The surface that the binder covers on this target, an excisionase family DNA-binding protein from Micrococcaceae, is mostly helical. A long helix offers small alanines between larger charged and nonpolar side chains, and beside it a shorter helical stretch runs into a loop, forming a hydrophobic patch with a glutamate at its edge.

The target sequence is: MATPTLTPRDAARQAADLVQSARSLAIDGREIPLSDELKDGLRELLRHIAAGDEVDVVARPEYLSTQQAAEILRVSRPTLVKMLDEGLIRYERPGTHRRIPKQALEEYLVAEAQARKQALEDLAETFDSELPDEVVSTR

The binder is a nanobody (VHH), and its starting sequence is: QLQLVESGGGLVQAGGSLRLSCTASGSAISMGWFRQGPGKEREFVAVIFFLGGVTYYVDSVKGRFTISRDNAKNTLYLQMNSLKSEDTAVYYCAARSPYDPGGHYWGKGTRVTVSS

A model of the two together, with the target as the first chain:
């Protein structure tokens, strides 16, 4: 009277069926709600595994166009393009069109906030300045 | 490495004006001016941010100095009006890059002397 052992494909098929109607996922008794997006992703993956397909999981960053990035920053598109060409914001150009990872835009905004904080500290005259090498070497 | 070259310093009478320029080898998240007077520590003067053109000034120069930039030329300006003898200093251009968390890139400085 052996307990049936699920193959990886059978287990994936069973899980796909369960996820279809589920509202949450329990992992070792800890319940996590299933958004429609998470549910759809899990079902798609499980269907392929159940079918015996080879599956690669690829993460793609969210990308913005130059126009979208310009709108977020409240600058003109030519100004945004200059920022990209001058290296202020990293970007990709896999073909003829520039695309900006959303994280690259967020990194720029974090860096600007830090620079602004430093400027306010400089106004309070509590900054430490780094002297040019020539000035430091003068006796 | 961002390179900065200042120009426009000189001798000027009190009440007079000068315009300093700083040409950068590329864009920066912010660019500004610091100065070091005789026997004094380097102090902040003004800064302008690339995004939105936000500016900050030390109180002693507000209303007399105007910082600006020409993004097409990567050139920073400091218009100095109503100059006073206490404005006498070596003026340094400074810039921050988003990829250098350690501080400013500095120019070599340009001397401004305000005579009474």
């Amino acid at each position: 009277m052996a307990t049936p052992t699920l193959t990886p494909r059978d287990a994936a098929r069973q899980a796909a069926d369960l996820v279809q109607s589920a509202r949450s996922l329990a992992i070792d008794g800890r319940e996590i709600p299933l958004s429609d997006e998470l549910k759809d992703g899990l079902r798609e993956l499980l269907r392929h595994i159940a079918a015996g397909d080879e599956v690669d999981v690829v993460a793609r960053p969210e990308y913005l166009s130059t126009q979208q990035a310009a709108e977020i920053l409240r600058v003109s598109r030519p100004t945004l393009v200059k920022m990209l060409d001058e290296g202020l914001i990293r970007y990709e150009r896999p073909g003829t069109h520039r695309r900006i990872p959303k994280q690259a835009l967020e990194e720029y905004l974090v860096a600007e906030a830090q620079a602004r904080k430093q400027a306010l500290e400089d106004l309070a005259e509590t900054f430490d300045s780094e002297l040019p090498d020539e000035v430091v070497s003068t006796r | 490495q961002l390179q900065l070259v200042e120009s426009g310093g000189g001798l000027v009478q009190a009440g007079g004006s000068l315009r300093l320029s700083c040409t950068a080898s590329g864009s920066a998240i912010s660019m500004g001016w610091f100065r070091q007077g005789p026997g004094k520590e380097r102090e902040f003067v003004a800064v302008i941010f690339f995004l939105g053109g936000v500016t900050y000034y030390v109180d002693s120069v507000k209303g007399r100095f105007t910082i600006s930039r020409d993004n097409a030329k990567n050139t920073l300006y400091l218009q100095m009006n109503s100059l006073k003898s206490e404005d006498t200093a070596v003026y340094y251009c400074a810039a921050r890059s988003p990829y250098d968390p350690g501080g400013h890139y500095w120019g070599k400085g340009t001397r401004v002397t305000v005579s009474s």

All structures and outcomes here are computed rather than measured, and real binding may differ. In the starting model, binder residues I29, F49, Y56 and F44 lie along the long helix, from target Y108 to L123. Binder F50 and P98 meet target L88 in the neighbouring patch, and binder S27 hydrogen bonds through its backbone to target E86. Each step ranks a variant against the current lead, which at first is the starting design.

On this prediction, A28V would make binding much weaker. Binder A28 only grazes target L88, and with valine there the model cannot place the nanobody reliably. A branched side chain may crowd this spot or distort the binder loop that carries it.

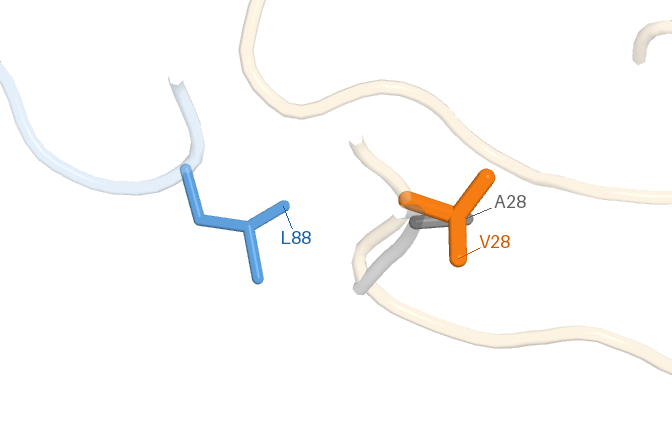
A28V laid onto the earlier design's pose near target L88, with the old side chain gray, the new one orange and the target blue. Only one of the repeated predictions is pictured each time, with dashes for its possible hydrogen bonds; a bond that most other predictions lack is treated as absent in the text.

The next variant carries A28L, and the computed verdict is that it strongly destabilizes binding. The light touch on target L88 again gives way to an uncertain pose. Leucine branches farther from the backbone than valine, so added bulk is the likelier common cause. Binder A28 stays.

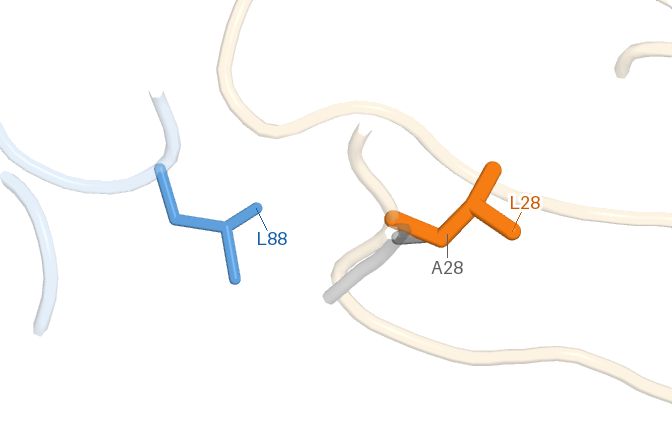
A28L beside target L88.

Through F50R, the binder's predicted affinity rises. Binder F50 rests against target M83 and L88, whereas arginine keeps the L88 contact and forms a salt bridge with target E86. This chemistry seems to suit the edge of a hydrophobic patch, since the arginine's carbon chain can cover leucine while its charged tip reaches the carboxylate. The pose also shifts, and the backbone hydrogen bonds from binder S27 to target E86 and from binder N71 to target K82 are lost. This variant becomes the current lead.

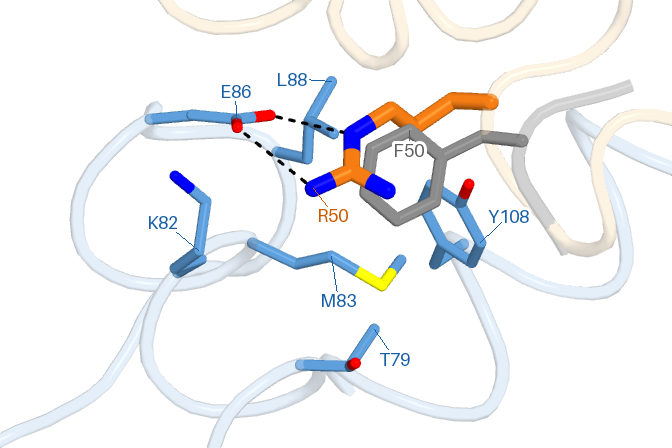
F50R among target residues including M83, E86 and L88.

If we introduce S27R, we can expect far looser binding. In the current lead, binder S27 still makes a hydrogen bond to target E86 and nestles against E86 and L88. The arginine variant has no dependable pose. A nearby glutamate is evidently not enough to favor a positive charge, perhaps because this position is too confined for so long a side chain.

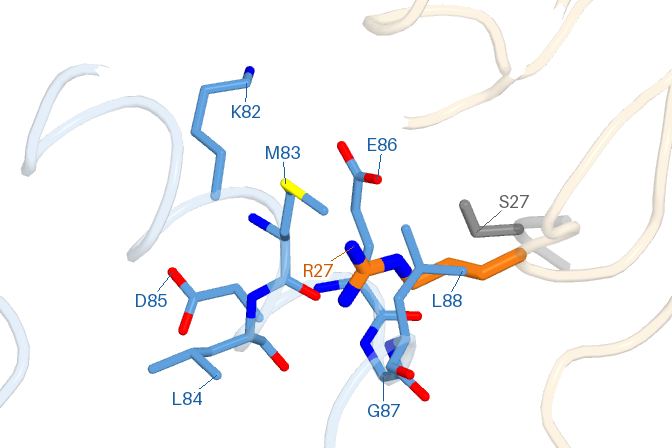
S27R laid onto the earlier design's pose, along target K82 to L88.

As for S27E/H104Q, modelled binding suffers badly. Binder H104 has only a glancing contact with target Q118 and D122, while the mutation at binder position 27 would put a carboxylate beside target E86. Repulsion there could explain why no clear pose emerges, but the step does not separate the two mutations.

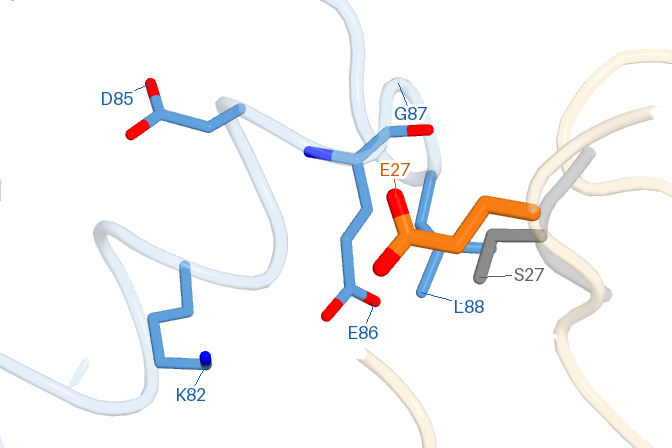
S27E laid onto the earlier design's pose, near target D85, E86 and L88.

By the model's estimate, S30A/L51N would make binding much weaker. Binder S30 brushes target A115, and binder L51 lies against the nonpolar target residues L73 and M83. With both mutated, the complex is poorly defined. Asparagine brings an amide into oily surroundings and alanine removes a hydroxyl, so either could contribute.

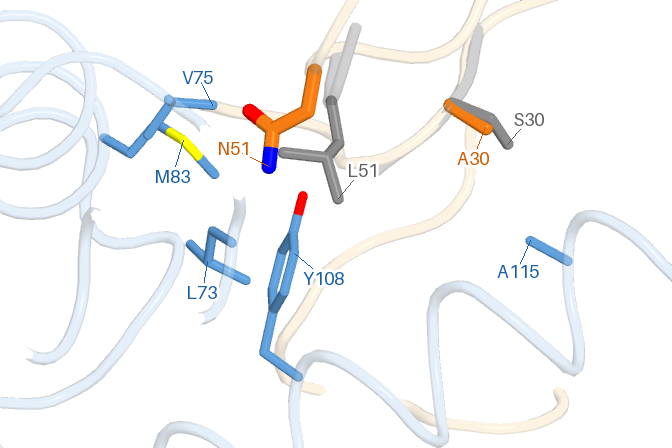
S30A/L51N laid onto the earlier design's pose, with target L73, M83, Y108 and A115.

For F49I, the predicted verdict is a large destabilization of binding. Binder F49 spreads over target E112, A115 and R116, where the small alanine leaves room for a ring to approach the helix. The isoleucine variant finds no settled position, suggesting that hydrophobicity alone cannot replace a broad aromatic face.

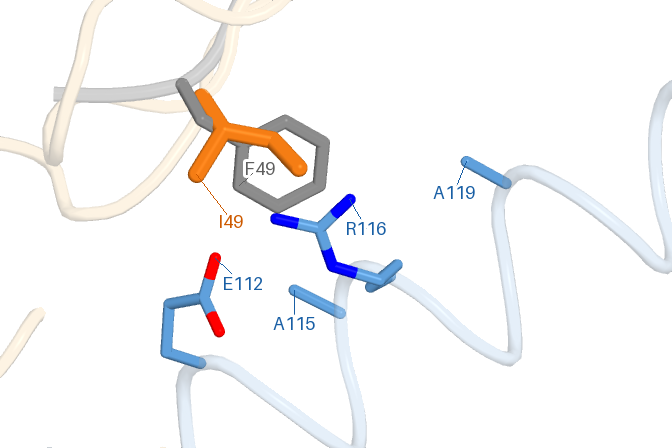
F49I laid onto the earlier design's pose, against target E112, A115, R116 and A119.

When the binder is modified by S30A alone, its computed affinity falls steeply. The serine's faint contact with target A115 has no consistent counterpart in alanine, and binder R96 loses its contact with target Q118. These changes hardly explain so large an effect, though the hydroxyl may help shape the binder loop. S30A could therefore account for the earlier S30A/L51N result, leaving the effect of L51N unknown.

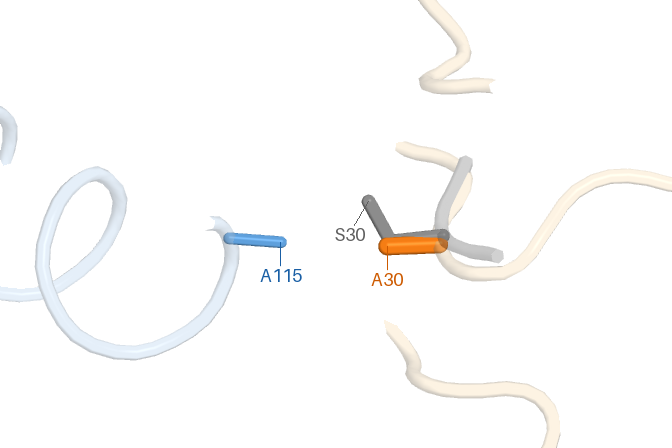
S30A beside target A115.

If we introduce L51V/V54R, the model shows looser binding. Binder position 51 keeps target M83 and exchanges target L73 for Y108. Binder V54 just reaches target R116, and arginine in its place brings two positive charges close together. That repulsion is a plausible cause, although the pair alone cannot establish it. The current lead still carries only F50R.

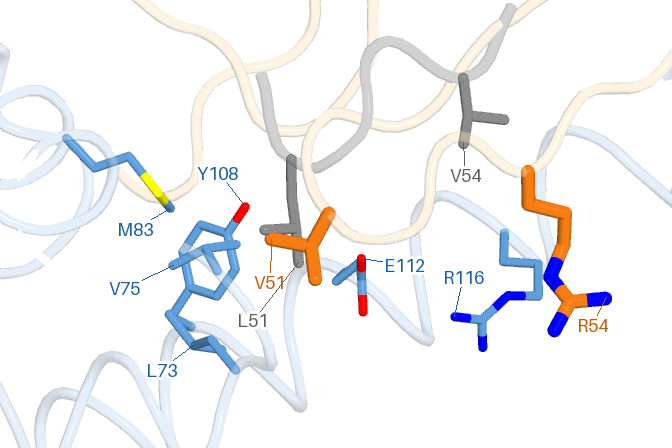
L51V/V54R with target L73, M83, Y108 and R116.

In the case of G103K, predicted binding improves. Neither glycine nor lysine holds a lasting contact with the target, so direct recognition does not explain the gain. New contacts appear elsewhere: binder V58 with target L123, binder P98 with target Y108, and binder P101 with target Q114. Replacing a flexible glycine may steady the loop bearing the two prolines. G103K joins F50R in the current lead.

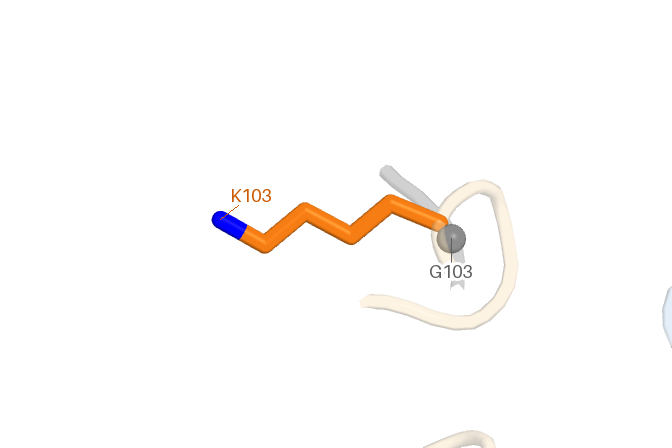
G103K, with no target residue close enough to be drawn.

On this prediction, R50N would weaken binding. Binder R50 bridges to target E86 and covers target L88, but the short, neutral asparagine only skims target M83, L88 and Y108. Binder S27 regains its backbone hydrogen bond to target E86, and binder L51 moves from target M83 to L73 and Y108, apparently without making up the loss. The comparison supports a role for arginine's reach and charge, and R50 stays.

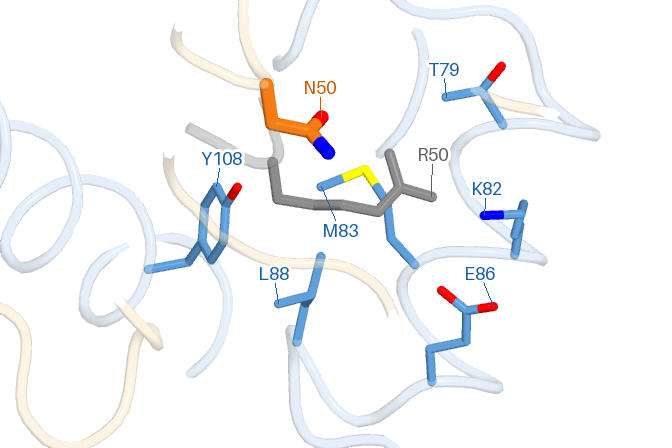
R50N among target M83, E86, L88 and Y108.

The variant I29Y/P98W is computed to be strongly destabilizing for binding. Binder I29 fits among target Y108, A111 and E112, and binder P98 touches target L88 and Y108. With two large aromatic side chains substituted, no trustworthy pose remains. They may overfill the space around target Y108, or the loss of proline may loosen its loop, and neither mutation can be singled out.

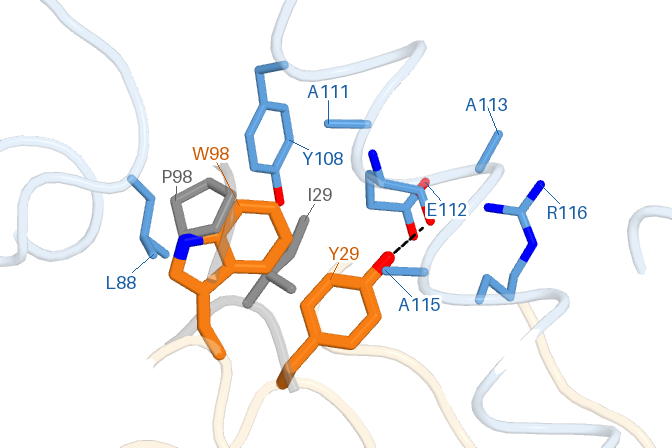
I29Y/P98W with target L88, Y108, A111 and E112.

With the mutation S27I, the binder's predicted affinity drops sharply. The serine sits against target E86 and L88 and hydrogen bonds to the glutamate, whereas the isoleucine variant cannot be placed with confidence. Positive, negative and nonpolar replacements have now all fared poorly here, the negative one as part of a pair. All are larger than serine, which points to limited room, with the hydroxyl possibly mattering too.

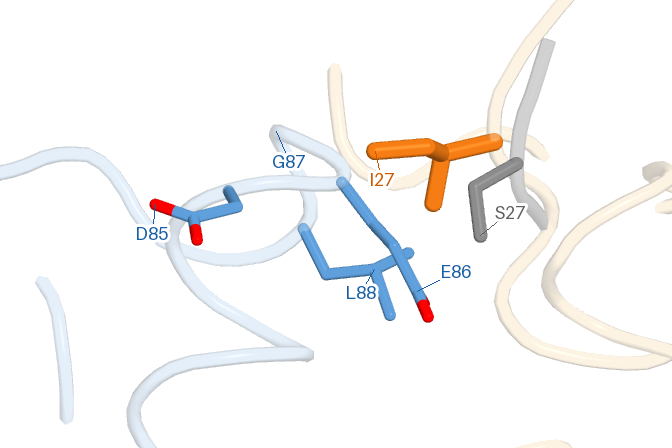
S27I laid onto the earlier design's pose, beside target D85 to L88.

If we introduce L51V by itself, we can expect roughly steady binding. Binder L51 now contacts target M83 and E112, while valine contacts target M83 and Y108, and binder Y56 loses a hydrogen bond to target R116. The site seems to tolerate a smaller aliphatic side chain. This makes V54R the likelier liability in L51V/V54R, although that pair was tested on an earlier lead. The current lead keeps L51.

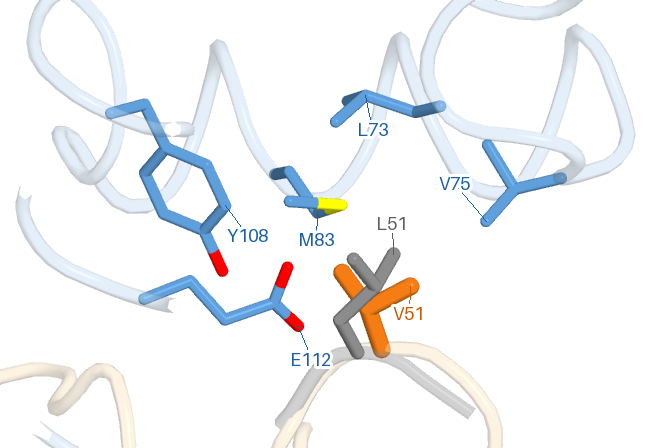
L51V among target L73, M83, Y108 and E112.

As for F49E, computed binding suffers greatly. The ring of binder F49 covers target E112, A115, R116 and A119, and glutamate leaves the pose unresolved. Although target R116 might offer a partner, a carboxylate would also face two alanines and the negative charge of target E112. Taken with F49I, the result suggests that the ring itself matters.

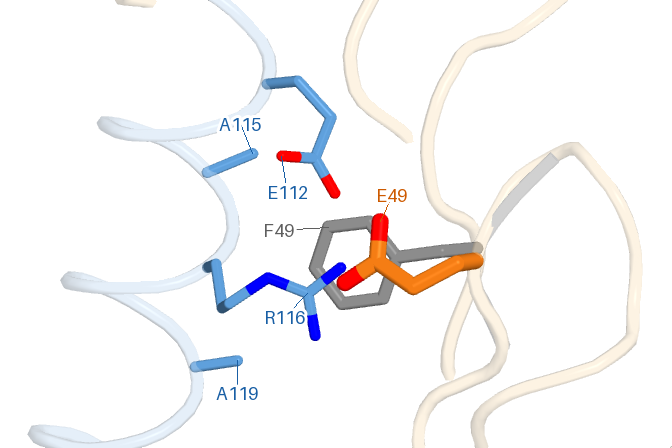
F49E laid onto the earlier design's pose, against target E112, A115, R116 and A119.

According to the model, R96S/H104T would make binding stronger. Binder R96 leans on target A115 and Q118, whereas serine scarcely reaches A115. Binder H104 grazes target D122, and threonine makes no regular contact. Elsewhere, binder S27 redirects its hydrogen bond to the backbone of target E86, and binder Y56 and P98 lose their packing against target R116 and Y108, respectively. The contacts do not readily explain the gain. Smaller side chains may let the loop settle more easily, but the credit belongs to the pair, and both mutations enter the current lead.

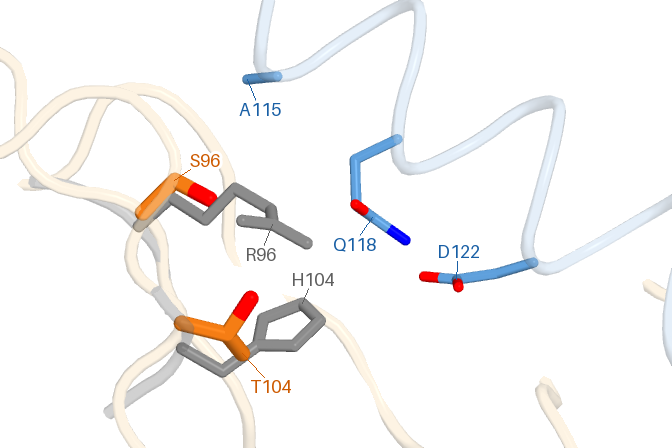
R96S/H104T near target A115, Q118 and D122.

For V47M/Y56N, the modelled verdict is a severe loss of binding. Binder V47 lightly touches target A119, while binder Y56 hydrogen bonds to target R116 and lies against target L120. The double mutant has no convincing pose. Asparagine is probably too short to do both of tyrosine's jobs, and methionine may crowd the helix, but their effects cannot be told apart.

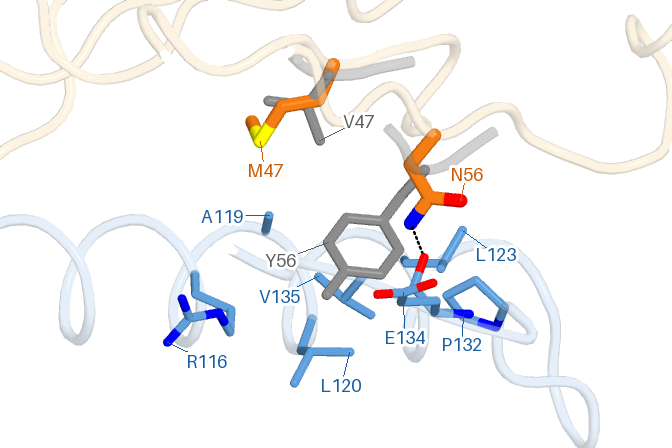
V47M/Y56N laid onto the earlier design's pose, with target R116, A119, L120 and L123.

Through R50G/L51D, the binder's expected affinity falls a long way. The mutations remove the binder arginine that engages target E86 and L88, along with the binder leucine that meets target M83 and E112, and the model no longer settles on a complex. Losing the salt bridge and placing an aspartate by a methionine and a glutamate are both likely to be costly, in unknown proportions.

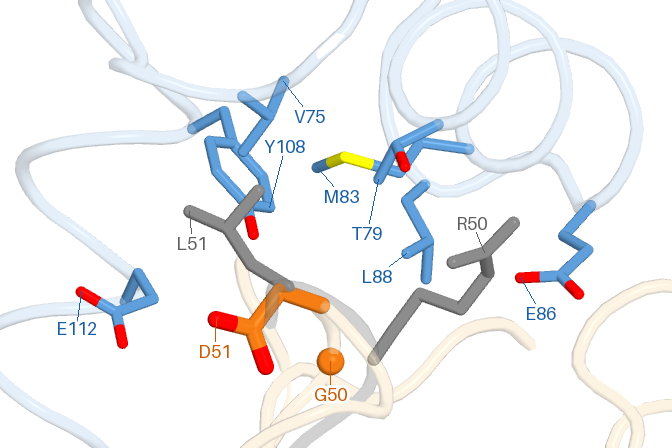
R50G/L51D laid onto the earlier design's pose, with target M83, E86, L88 and E112.

The best design of the series carries F50R/R96S/G103K/H104T. It ranks far above the start in predicted binding, and its interface is modelled with confidence.

Its sequence is: QLQLVESGGGLVQAGGSLRLSCTASGSAISMGWFRQGPGKEREFVAVIFRLGGVTYYVDSVKGRFTISRDNAKNTLYLQMNSLKSEDTAVYYCAASSPYDPGKTYWGKGTRVTVSS

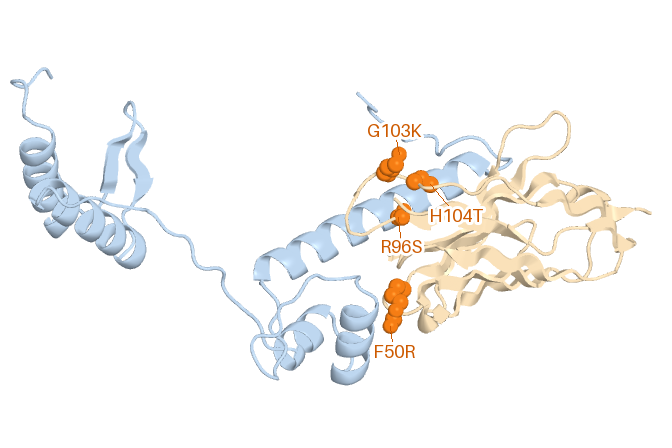
The whole final complex, with the target pale blue, the binder pale orange and the side chains that differ from the start as orange spheres.

The predictions favor a binder that covers the target's long helix with nonpolar and aromatic side chains. Binder I29 sits by target Y108 and A111, the ring of binder F49 lies over target A115 to A119, binder Y56 pairs a hydrogen bond to target R116 with packing against L120, and binder F44 meets target D122 and L123. Of these, only F49 is tested on its own. At the neighbouring patch, the predictions favor arginine at binder position 50 for target E86 and L88, leucine or valine at binder position 51 for target M83, and the small binder residues S27, A28 and S30. Lysine at binder position 103 and the small polar pair at 96 and 104 also help, apparently indirectly.

On the binder, the predictions argue against added bulk at 27 or 28, loss of the hydroxyl at 30 or the ring at 49, a short neutral side chain at 50 and, probably, a positive charge at 54 facing target R116. Even a position that scarcely touches this target can be very sensitive to mutation.